Client: The target is a TetR family transcriptional regulator from Actinomycetes: MTPGRRGLQPRKQPRQARAELTKQRILTAAAHVFAEYGYAAGTTNRIAERARISIGSLYQYYPNKDAILAELLIRHLAREGA

The starting nanobody, numbered sequentially along its chain, is: QVQLQESGGGLVQPGGSLRLSCAASGSAIRFPAEGWYRQDPGKGRELVALIFEDGGTYYAGSVKGRFTISRDNAKNTVYLEMSSLKPEDTAVYYCNALSFLRGGGFRTFWGQGTQVTVSS

The two are predicted to dock like this:
């Protein structure tokens, strides 16, 4: 099964849909934290706090903020279709 | 205005090596992430490698172990050292840098691209 990056993908299972919503919360929070504090001071603790999840929950999805930023960039590239 | 200029592309035989450079000018601001993307004719751009402000790196699975990204802060230059090149690596390679905007957005800057061709 290929994880989707495009809008024409099959509808995800309910468990995957909840995970995707949580990932989106983390990514949205991270973008704001990075913009507000800068990348260096944009810690995963600050991201988790803004996303209203525990730091442990954040690490279930992303091992560090570099992984979070990479996912933001990958999703941005997919949206531009460049 | 930030400008990115790639260099180092060219024609190389399979198994060969190349070093791409991306020099940034027109900005004193450090970038949270800089990287390399590549594009085959008629396809979208694919992320190849990233280097982050904290020194971390990311590689696409297809290049991991063969490509190395690095940065020289004194020269404002990011490098992509490519080894064990395969015909599948043939593409236009683009340098990219990112900065964050207020409100949680970000802006990206692209170079003009440099052609890498791997062929016998």
């Amino acid at each position: 099964m290929t994880p989707g990056r495009r809008g024409l993908q099959p509808r995800k299972q309910p468990r995957q849909a909840r995970a995707e919503l949580t990932k989106q919360r983390i990514l949205t929070a991270a973008a704001h934290v990075f913009a507000e504090y800068g990348y260096a001071a944009g810690t995963t603790n600050r991201i988790a706090e803004r996303a209203r999840i525990s730091i442990g929950s954040l690490y279930q999805y992303y091992p560090n903020k570099d992984a979070i930023l990479a996912e933001l960039l990958i999703r941005h590239l997919a949206r531009e279709g460049a | 205005q930030v400008q990115l200029q790639e260099s180092g592309g060219g024609l190389v035989q399979p198994g060969g090596s190349l070093r791409l450079s991306c020099a940034a000018s027109g900005s004193a601001i450090r970038f949270p992430a800089e990287g390399w993307y590549r594009q085959d004719p008629g396809k979208g751009r694919e992320l190849v490698a990233l280097i982050f402000e904290d020194g971390g790196t990311y590689y696409a699975g297809s290049v991991k172990g063969r490509f190395t990204i690095s940065r020289d802060n004194a020269k404002n230059t990011v490098y992509l050292e490519m080894s064990s090149l395969k015909p599948e690596d043939t593409a236009v390679y683009y340098c990219n840098a990112l900065s964050f905007l207020r409100g949680g957005g970000f802006r990206t800057f692209w170079g003009q691209g440099t052609q890498v061709t791997v062929s016998s």

Consultant: Every structure and effect on binding here comes from computation, not experiment.

Client: Is P32F in the binder good or bad for binding?

Consultant: Very bad, by prediction. This CDR1 proline rests against target Y39. Phenylalanine keeps that contact, but the binder shifts, and its F100 loses target Y39 and L69 while its W110 reaches L77. The larger ring may displace the loop. The starting design remains the reference, our best so far.

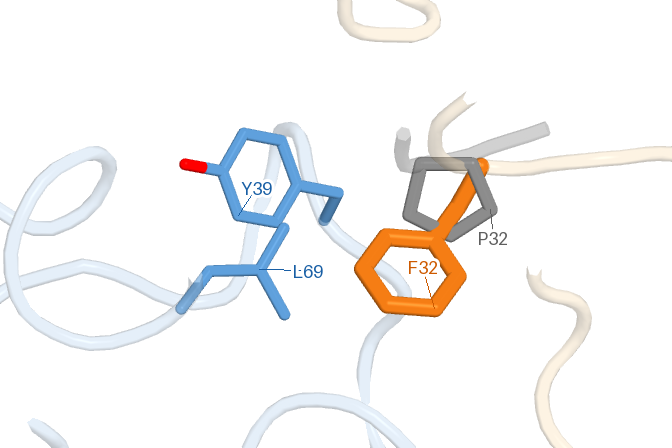
P32F is shown near target Y39 and L69, with the old side chain gray, the new one orange and target residues blue. Only one of the repeated predictions is pictured each time, with dashes for its possible hydrogen bonds; a bond that most other predictions lack is treated as absent in the text.

Client: Is the A33L, L101N variant worth pursuing?

Consultant: Yes, it is predicted to bind better and becomes the reference. In CDR1, alanine only grazes target L69 and L73, whereas leucine packs against both, plausibly burying more nonpolar surface. CDR3 position 101 brushes target A35 either way. Binder W110 gains target L77, while binder L47 and L50 lose their packing. Neither substitution can take sole credit.

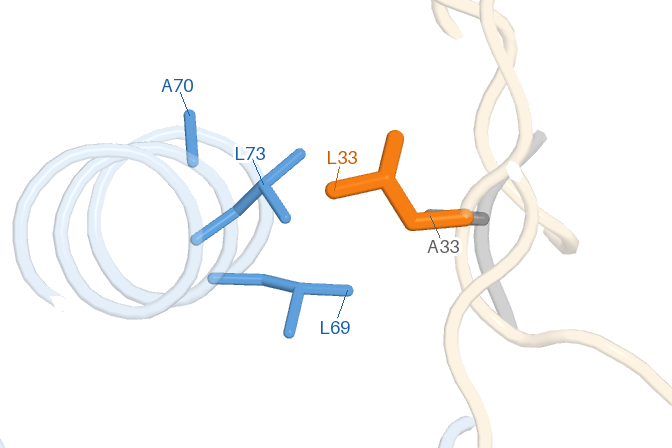
A33L is shown with target L69, A70 and L73.

Client: Is L33W likely to hurt the interaction?

Consultant: Yes, severely: the prediction no longer places the binder reliably. Leucine fits against target L69 and L73, and tryptophan is probably too bulky for that space. L33 stays.

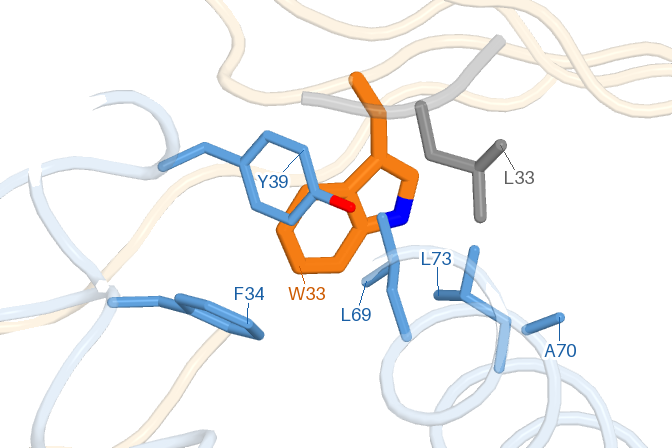
L33W is shown with target F34, Y39, L69, A70 and L73.

Client: Does F100T make the association less stable?

Consultant: Yes, far less stable in the model, with no dependable binding arrangement. This CDR3 phenylalanine covers target F34, A35 and L69, a nonpolar patch that small, polar threonine presumably cannot fill. F100 stays.

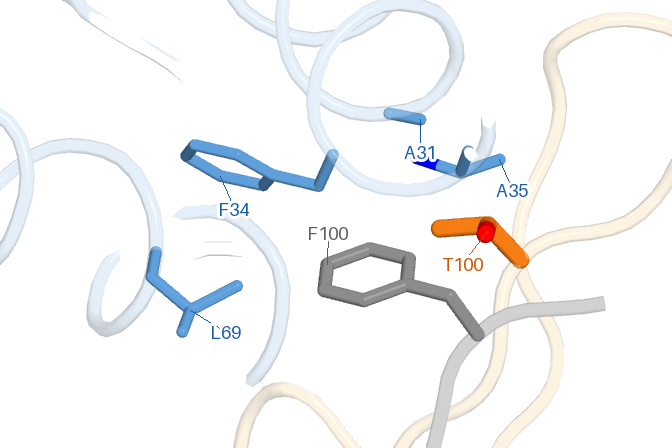
F100T is shown with target A31, F34, A35 and L69.

Client: Does combining L33F, E53F and F106M enhance affinity over the reference?

Consultant: No, predicted affinity drops sharply, so the reference stands. Binder F33 keeps target L73 but loses L69, and CDR2 position 53 leaves target Y39. In CDR3, methionine preserves the contacts with target L72 and H76. Binder L98 also loses both target L69 and L73, suggesting a disturbed hydrophobic core despite new contacts from binder L50 and F52.

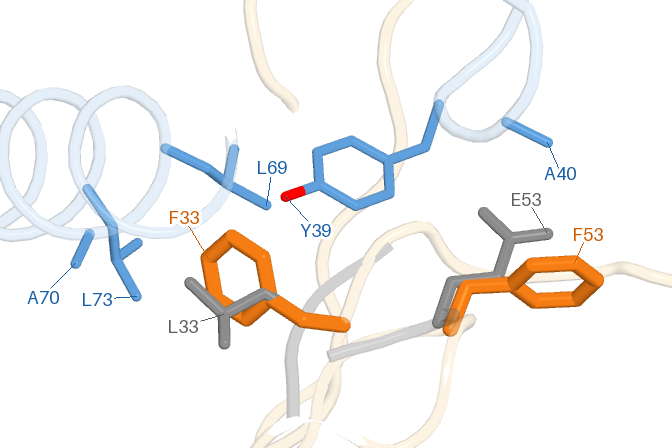
L33F and E53F are shown with target Y39, A40, L69, A70 and L73.

Client: Are L33E and F100I together good or bad for binding?

Consultant: Very bad, as modelled, and neither is kept. Glutamate still lies against target L69 and L73, where burying a charge is probably costly. Isoleucine holds target F34 and A35 but misses L69. A new hydrogen bond from binder T108 to target E80 does not rescue the pair.

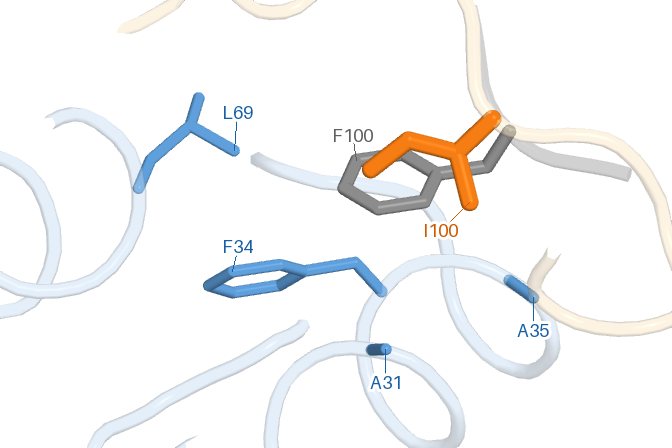
F100I is shown with target A31, F34, A35 and L69.

Client: Is a variant with P32Y, L33I and D54E worth pursuing?

Consultant: No, it is expected to bind far worse. Binder positions 32 and 33 keep their partners. In CDR2, D54 sits near the like charge of target D66, whereas E54 forms a salt bridge with target K65 and packs against Y39 and A40. Binder T108 gains contacts too, though binder L98 loses target L69. These mostly favorable contacts do not explain the drop. The reference is unchanged.

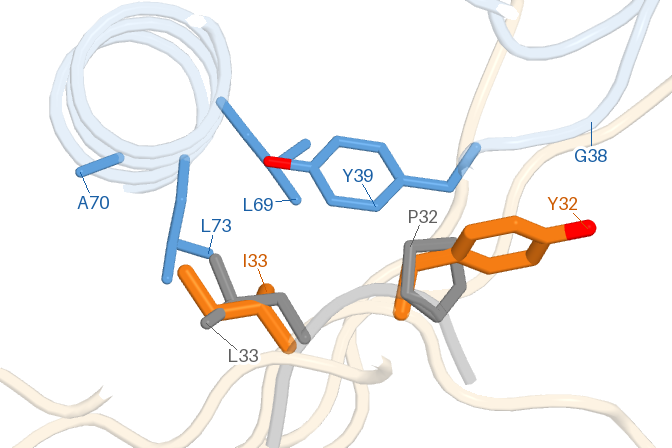
L33I and P32Y are shown with target G38, Y39, L69, A70 and L73.

Client: Would P32I with F106L hurt the interaction?

Consultant: Yes, the computed loss is large, and the pair is dropped. Isoleucine keeps target Y39 and adds L69, while leucine retains target L72 and H76. No contact loss explains this, though removing proline may cost CDR1 a useful backbone constraint.

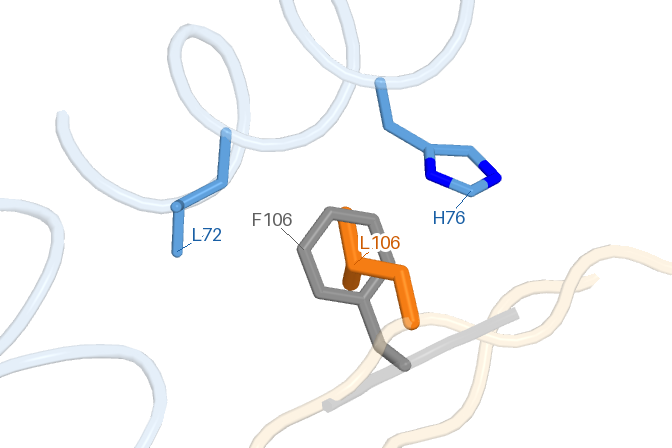
F106L is shown with target L72 and H76.

Client: Do L33M, E53W and G56H destabilize the association?

Consultant: Yes, greatly, in a prediction that settles on no clear pose. In the reference, binder L33 meets target L69 and L73, E53 meets Y39, and CDR2's G56 skims D66. The added bulk may crowd this face, but the culprit is unclear. None is kept.

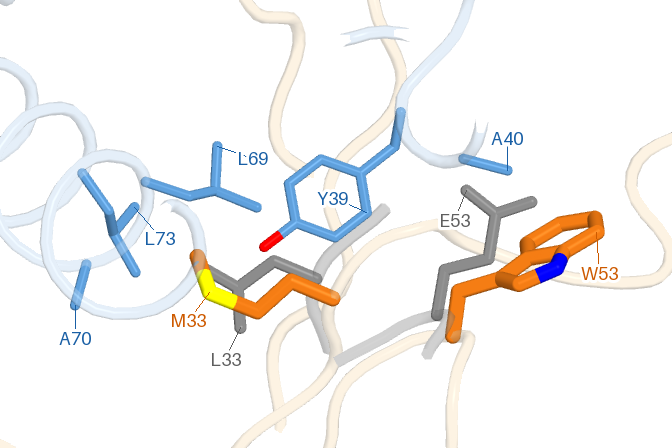
L33M and E53W are shown with target Y39, A40, L69, A70 and L73.

Client: Does the P32I, E53D variant show enhanced affinity?

Consultant: No, predicted affinity is much diminished, and the binder's placement is uncertain. Both original residues lean on target Y39, so replacing the proline while shortening the acidic side chain may undermine that contact from two sides. Both originals stay.

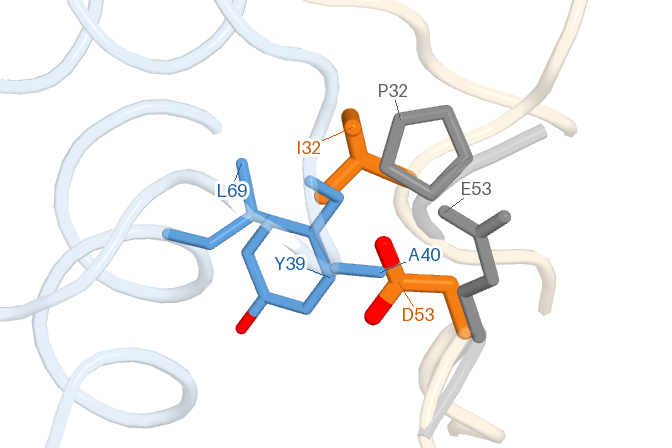
P32I and E53D are shown with target Y39, A40 and L69, the variant overlaid on the reference's pose.

Client: Is G104Y good or bad for binding?

Consultant: Bad, the prediction says. This CDR3 glycine lightly touches target A31, H32 and A35, while tyrosine finds no lasting partner. Glycine probably lets the loop turn close to that helix, and it stays.

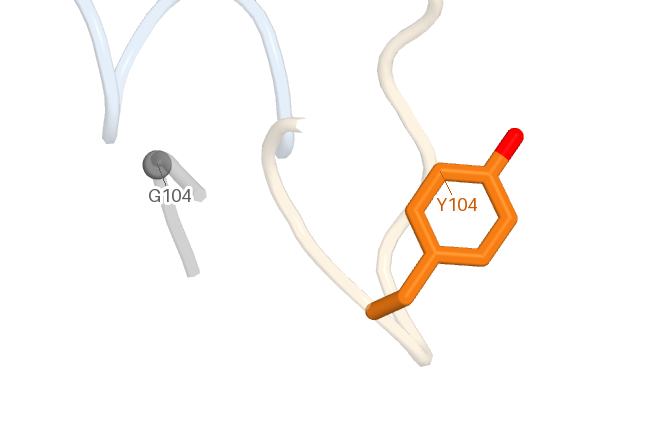
G104Y is shown with the reference overlaid on the new pose and no target residue near enough to draw.

Client: Is L33N worth pursuing?

Consultant: Not for binding, which is predicted to be about the same, so L33 stays. Asparagine only brushes target L69 and L73. Tight hydrophobic packing here therefore seems dispensable, which cautions against crediting leucine alone for the earlier gain.

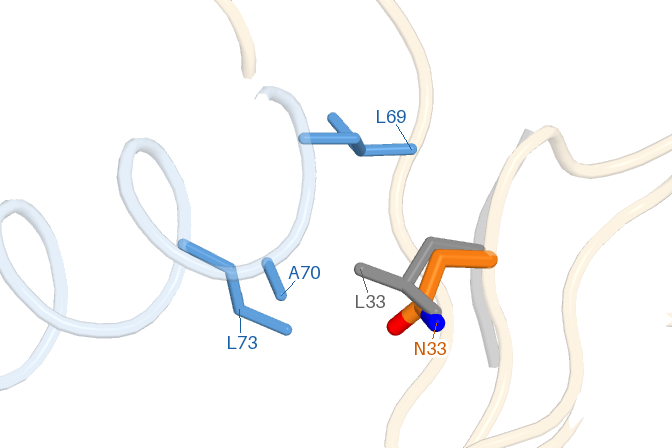
L33N is shown with target L69, A70 and L73.

Client: Are G56F, G104L and F106W likely to hurt the interaction?

Consultant: Yes, heavily, with no credible complex predicted. The binder's glycines lie near target D66 and the A31, H32 and A35 patch, and its F106 rests on target L72 and H76. Enlarging all three may prevent a close approach. The reference holds.

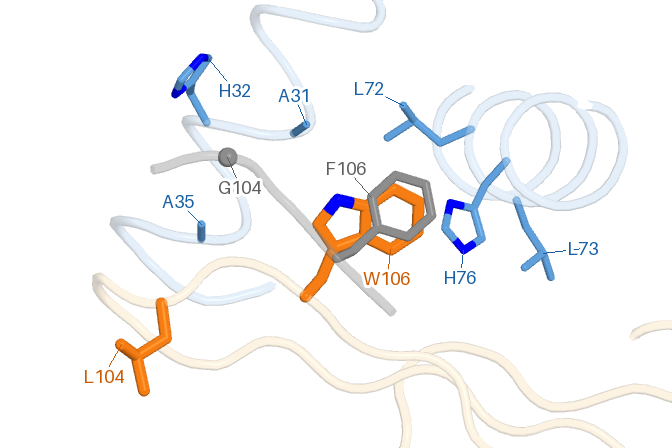
F106W and G104L are shown with target A31, H32, A35, L72, L73 and H76.

Client: Does F106L by itself make the association less stable?

Consultant: No, the modelled association becomes more stable, and this is the new reference. Leucine keeps target L72 and H76, while binder F100 gains target L72 and binder T108 gains H76. The smaller side chain seems to let its neighbors settle closer. That points to P32I as the liability in their earlier pairing.

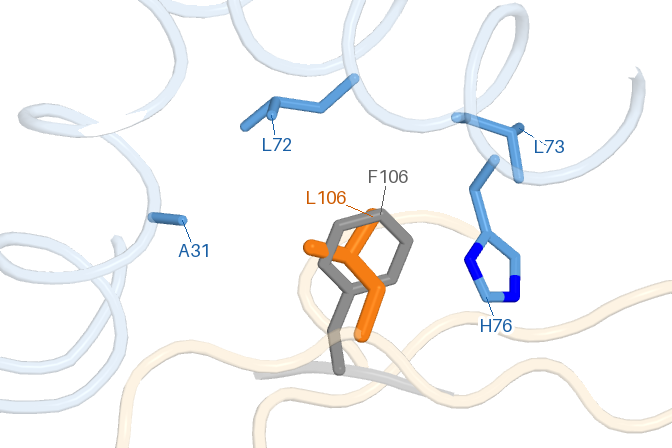
F106L is shown with target A31, L72, L73 and H76.

Client: Do R102P and G104R enhance affinity over this reference?

Consultant: No, computed affinity is diminished, and neither is kept. Both CDR3 positions lose their light contact with the target helix around A35, and binder F100 loses target L72. Adding proline and removing glycine may reshape the loop.

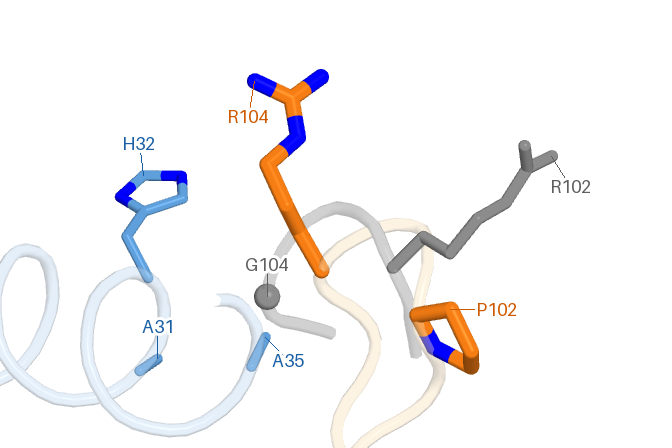
G104R and R102P are shown with target A31, H32 and A35.

Client: Is the combination of F52H, R102M and L106Y good or bad for binding?

Consultant: Very bad in the model, which yields no trustworthy pose. The reference's CDR2 residue F52 packs against target D66, L69 and A70, and histidine is more polar. Tyrosine restores bulk beside target L72 and H76, while binder R102 only grazes target A35. The effects cannot be separated, and all three are dropped.

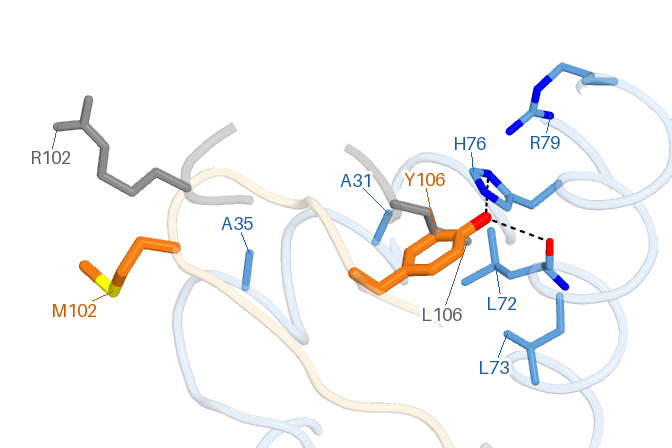
L106Y and R102M are shown with target A31, A35, L72, L73, H76 and R79.

Client: Is the F100W, G104W, R107Y variant worth pursuing?

Consultant: No, predicted binding is far worse, with no well-defined complex. Binder F100 already nestles among target A31, F34, A35, L69 and L72, with binder G104 close to the same patch, so two tryptophans may overfill it. Binder R107 only skims target H76. The reference stays.

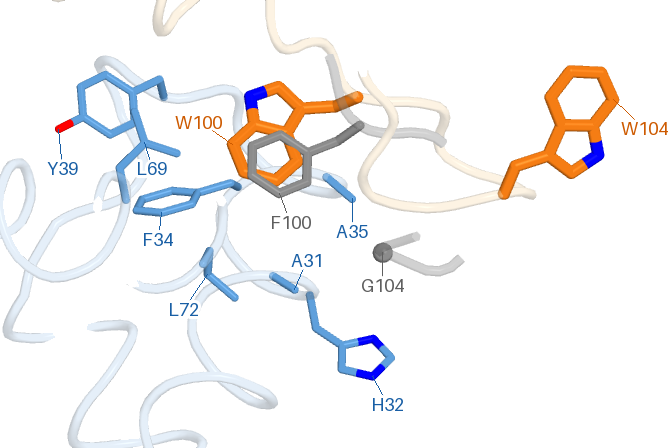
F100W and G104W are shown with target A31, H32, F34, A35, Y39, L69 and L72.

Client: Would I29F, L50Q and D54G hurt the interaction?

Consultant: No, they are predicted to help, and all three are carried forward. CDR1 position 29 has no persistent target contact either way, and CDR2 position 50 still just brushes target A70 and L73. Glycine at 54 removes a negative charge near target D66. Reduced repulsion is a plausible explanation, though D54G is never tested alone.

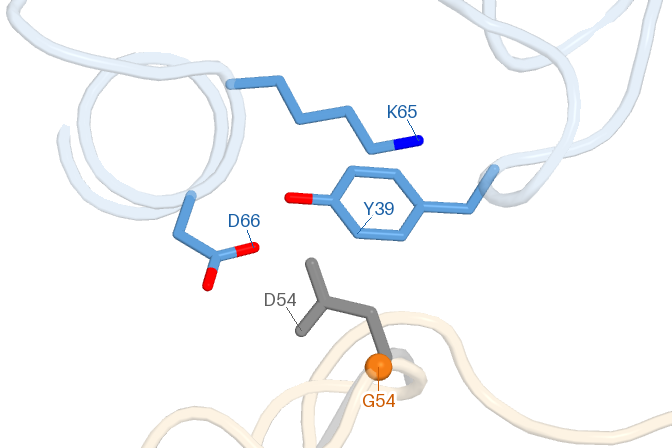
D54G is shown with target Y39, K65 and D66.

Client: Which design is best overall?

Consultant: That one, carrying I29F, A33L, L50Q, D54G, L101N and F106L. It is predicted to bind far better than the start, with a confidently modelled interface: QVQLQESGGGLVQPGGSLRLSCAASGSAFRFPLEGWYRQDPGKGRELVAQIFEGGGTYYAGSVKGRFTISRDNAKNTVYLEMSSLKPEDTAVYYCNALSFNRGGGLRTFWGQGTQVTVSS

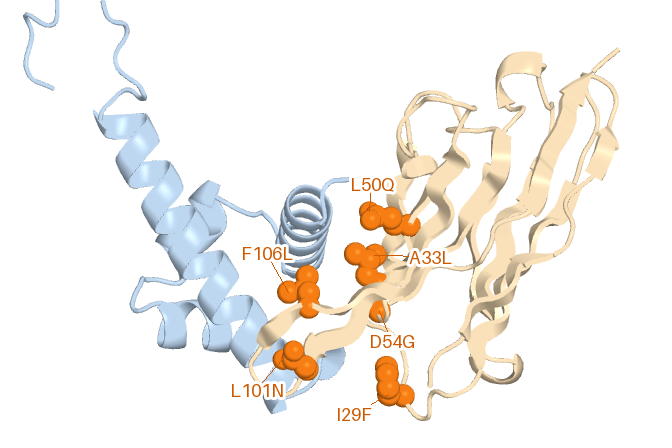
The whole final complex is shown with the target pale blue, the binder pale orange and side chains that differ from the start as orange spheres.

Client: What does this target want from a binder?

Consultant: The predictions favor well-fitted nonpolar coverage of its helices. Phenylalanine at binder position 100 fills the patch of target A31, F34, A35, L69 and L72. Binder L33 and L98 cover target L69 and L73, although asparagine is tolerated at 33, and binder F52 meets target D66 and L69. Leucine is preferred to phenylalanine at 106, against target L72 and H76.

Around that core, binder P32 and E53 flank target Y39, T108 meets target H76, and framework Y37 and W110 cover target L77. The backbone of binder G103 hydrogen-bonds to target H32.

The predictions favor keeping the binder's proline at 32 and glycine at 104 and, more tentatively, leaving position 54 uncharged. They disfavor tryptophan at 33, a small polar residue at 100, and added bulk in CDR3. Extra contacts alone, even a salt bridge, do not ensure better predicted binding.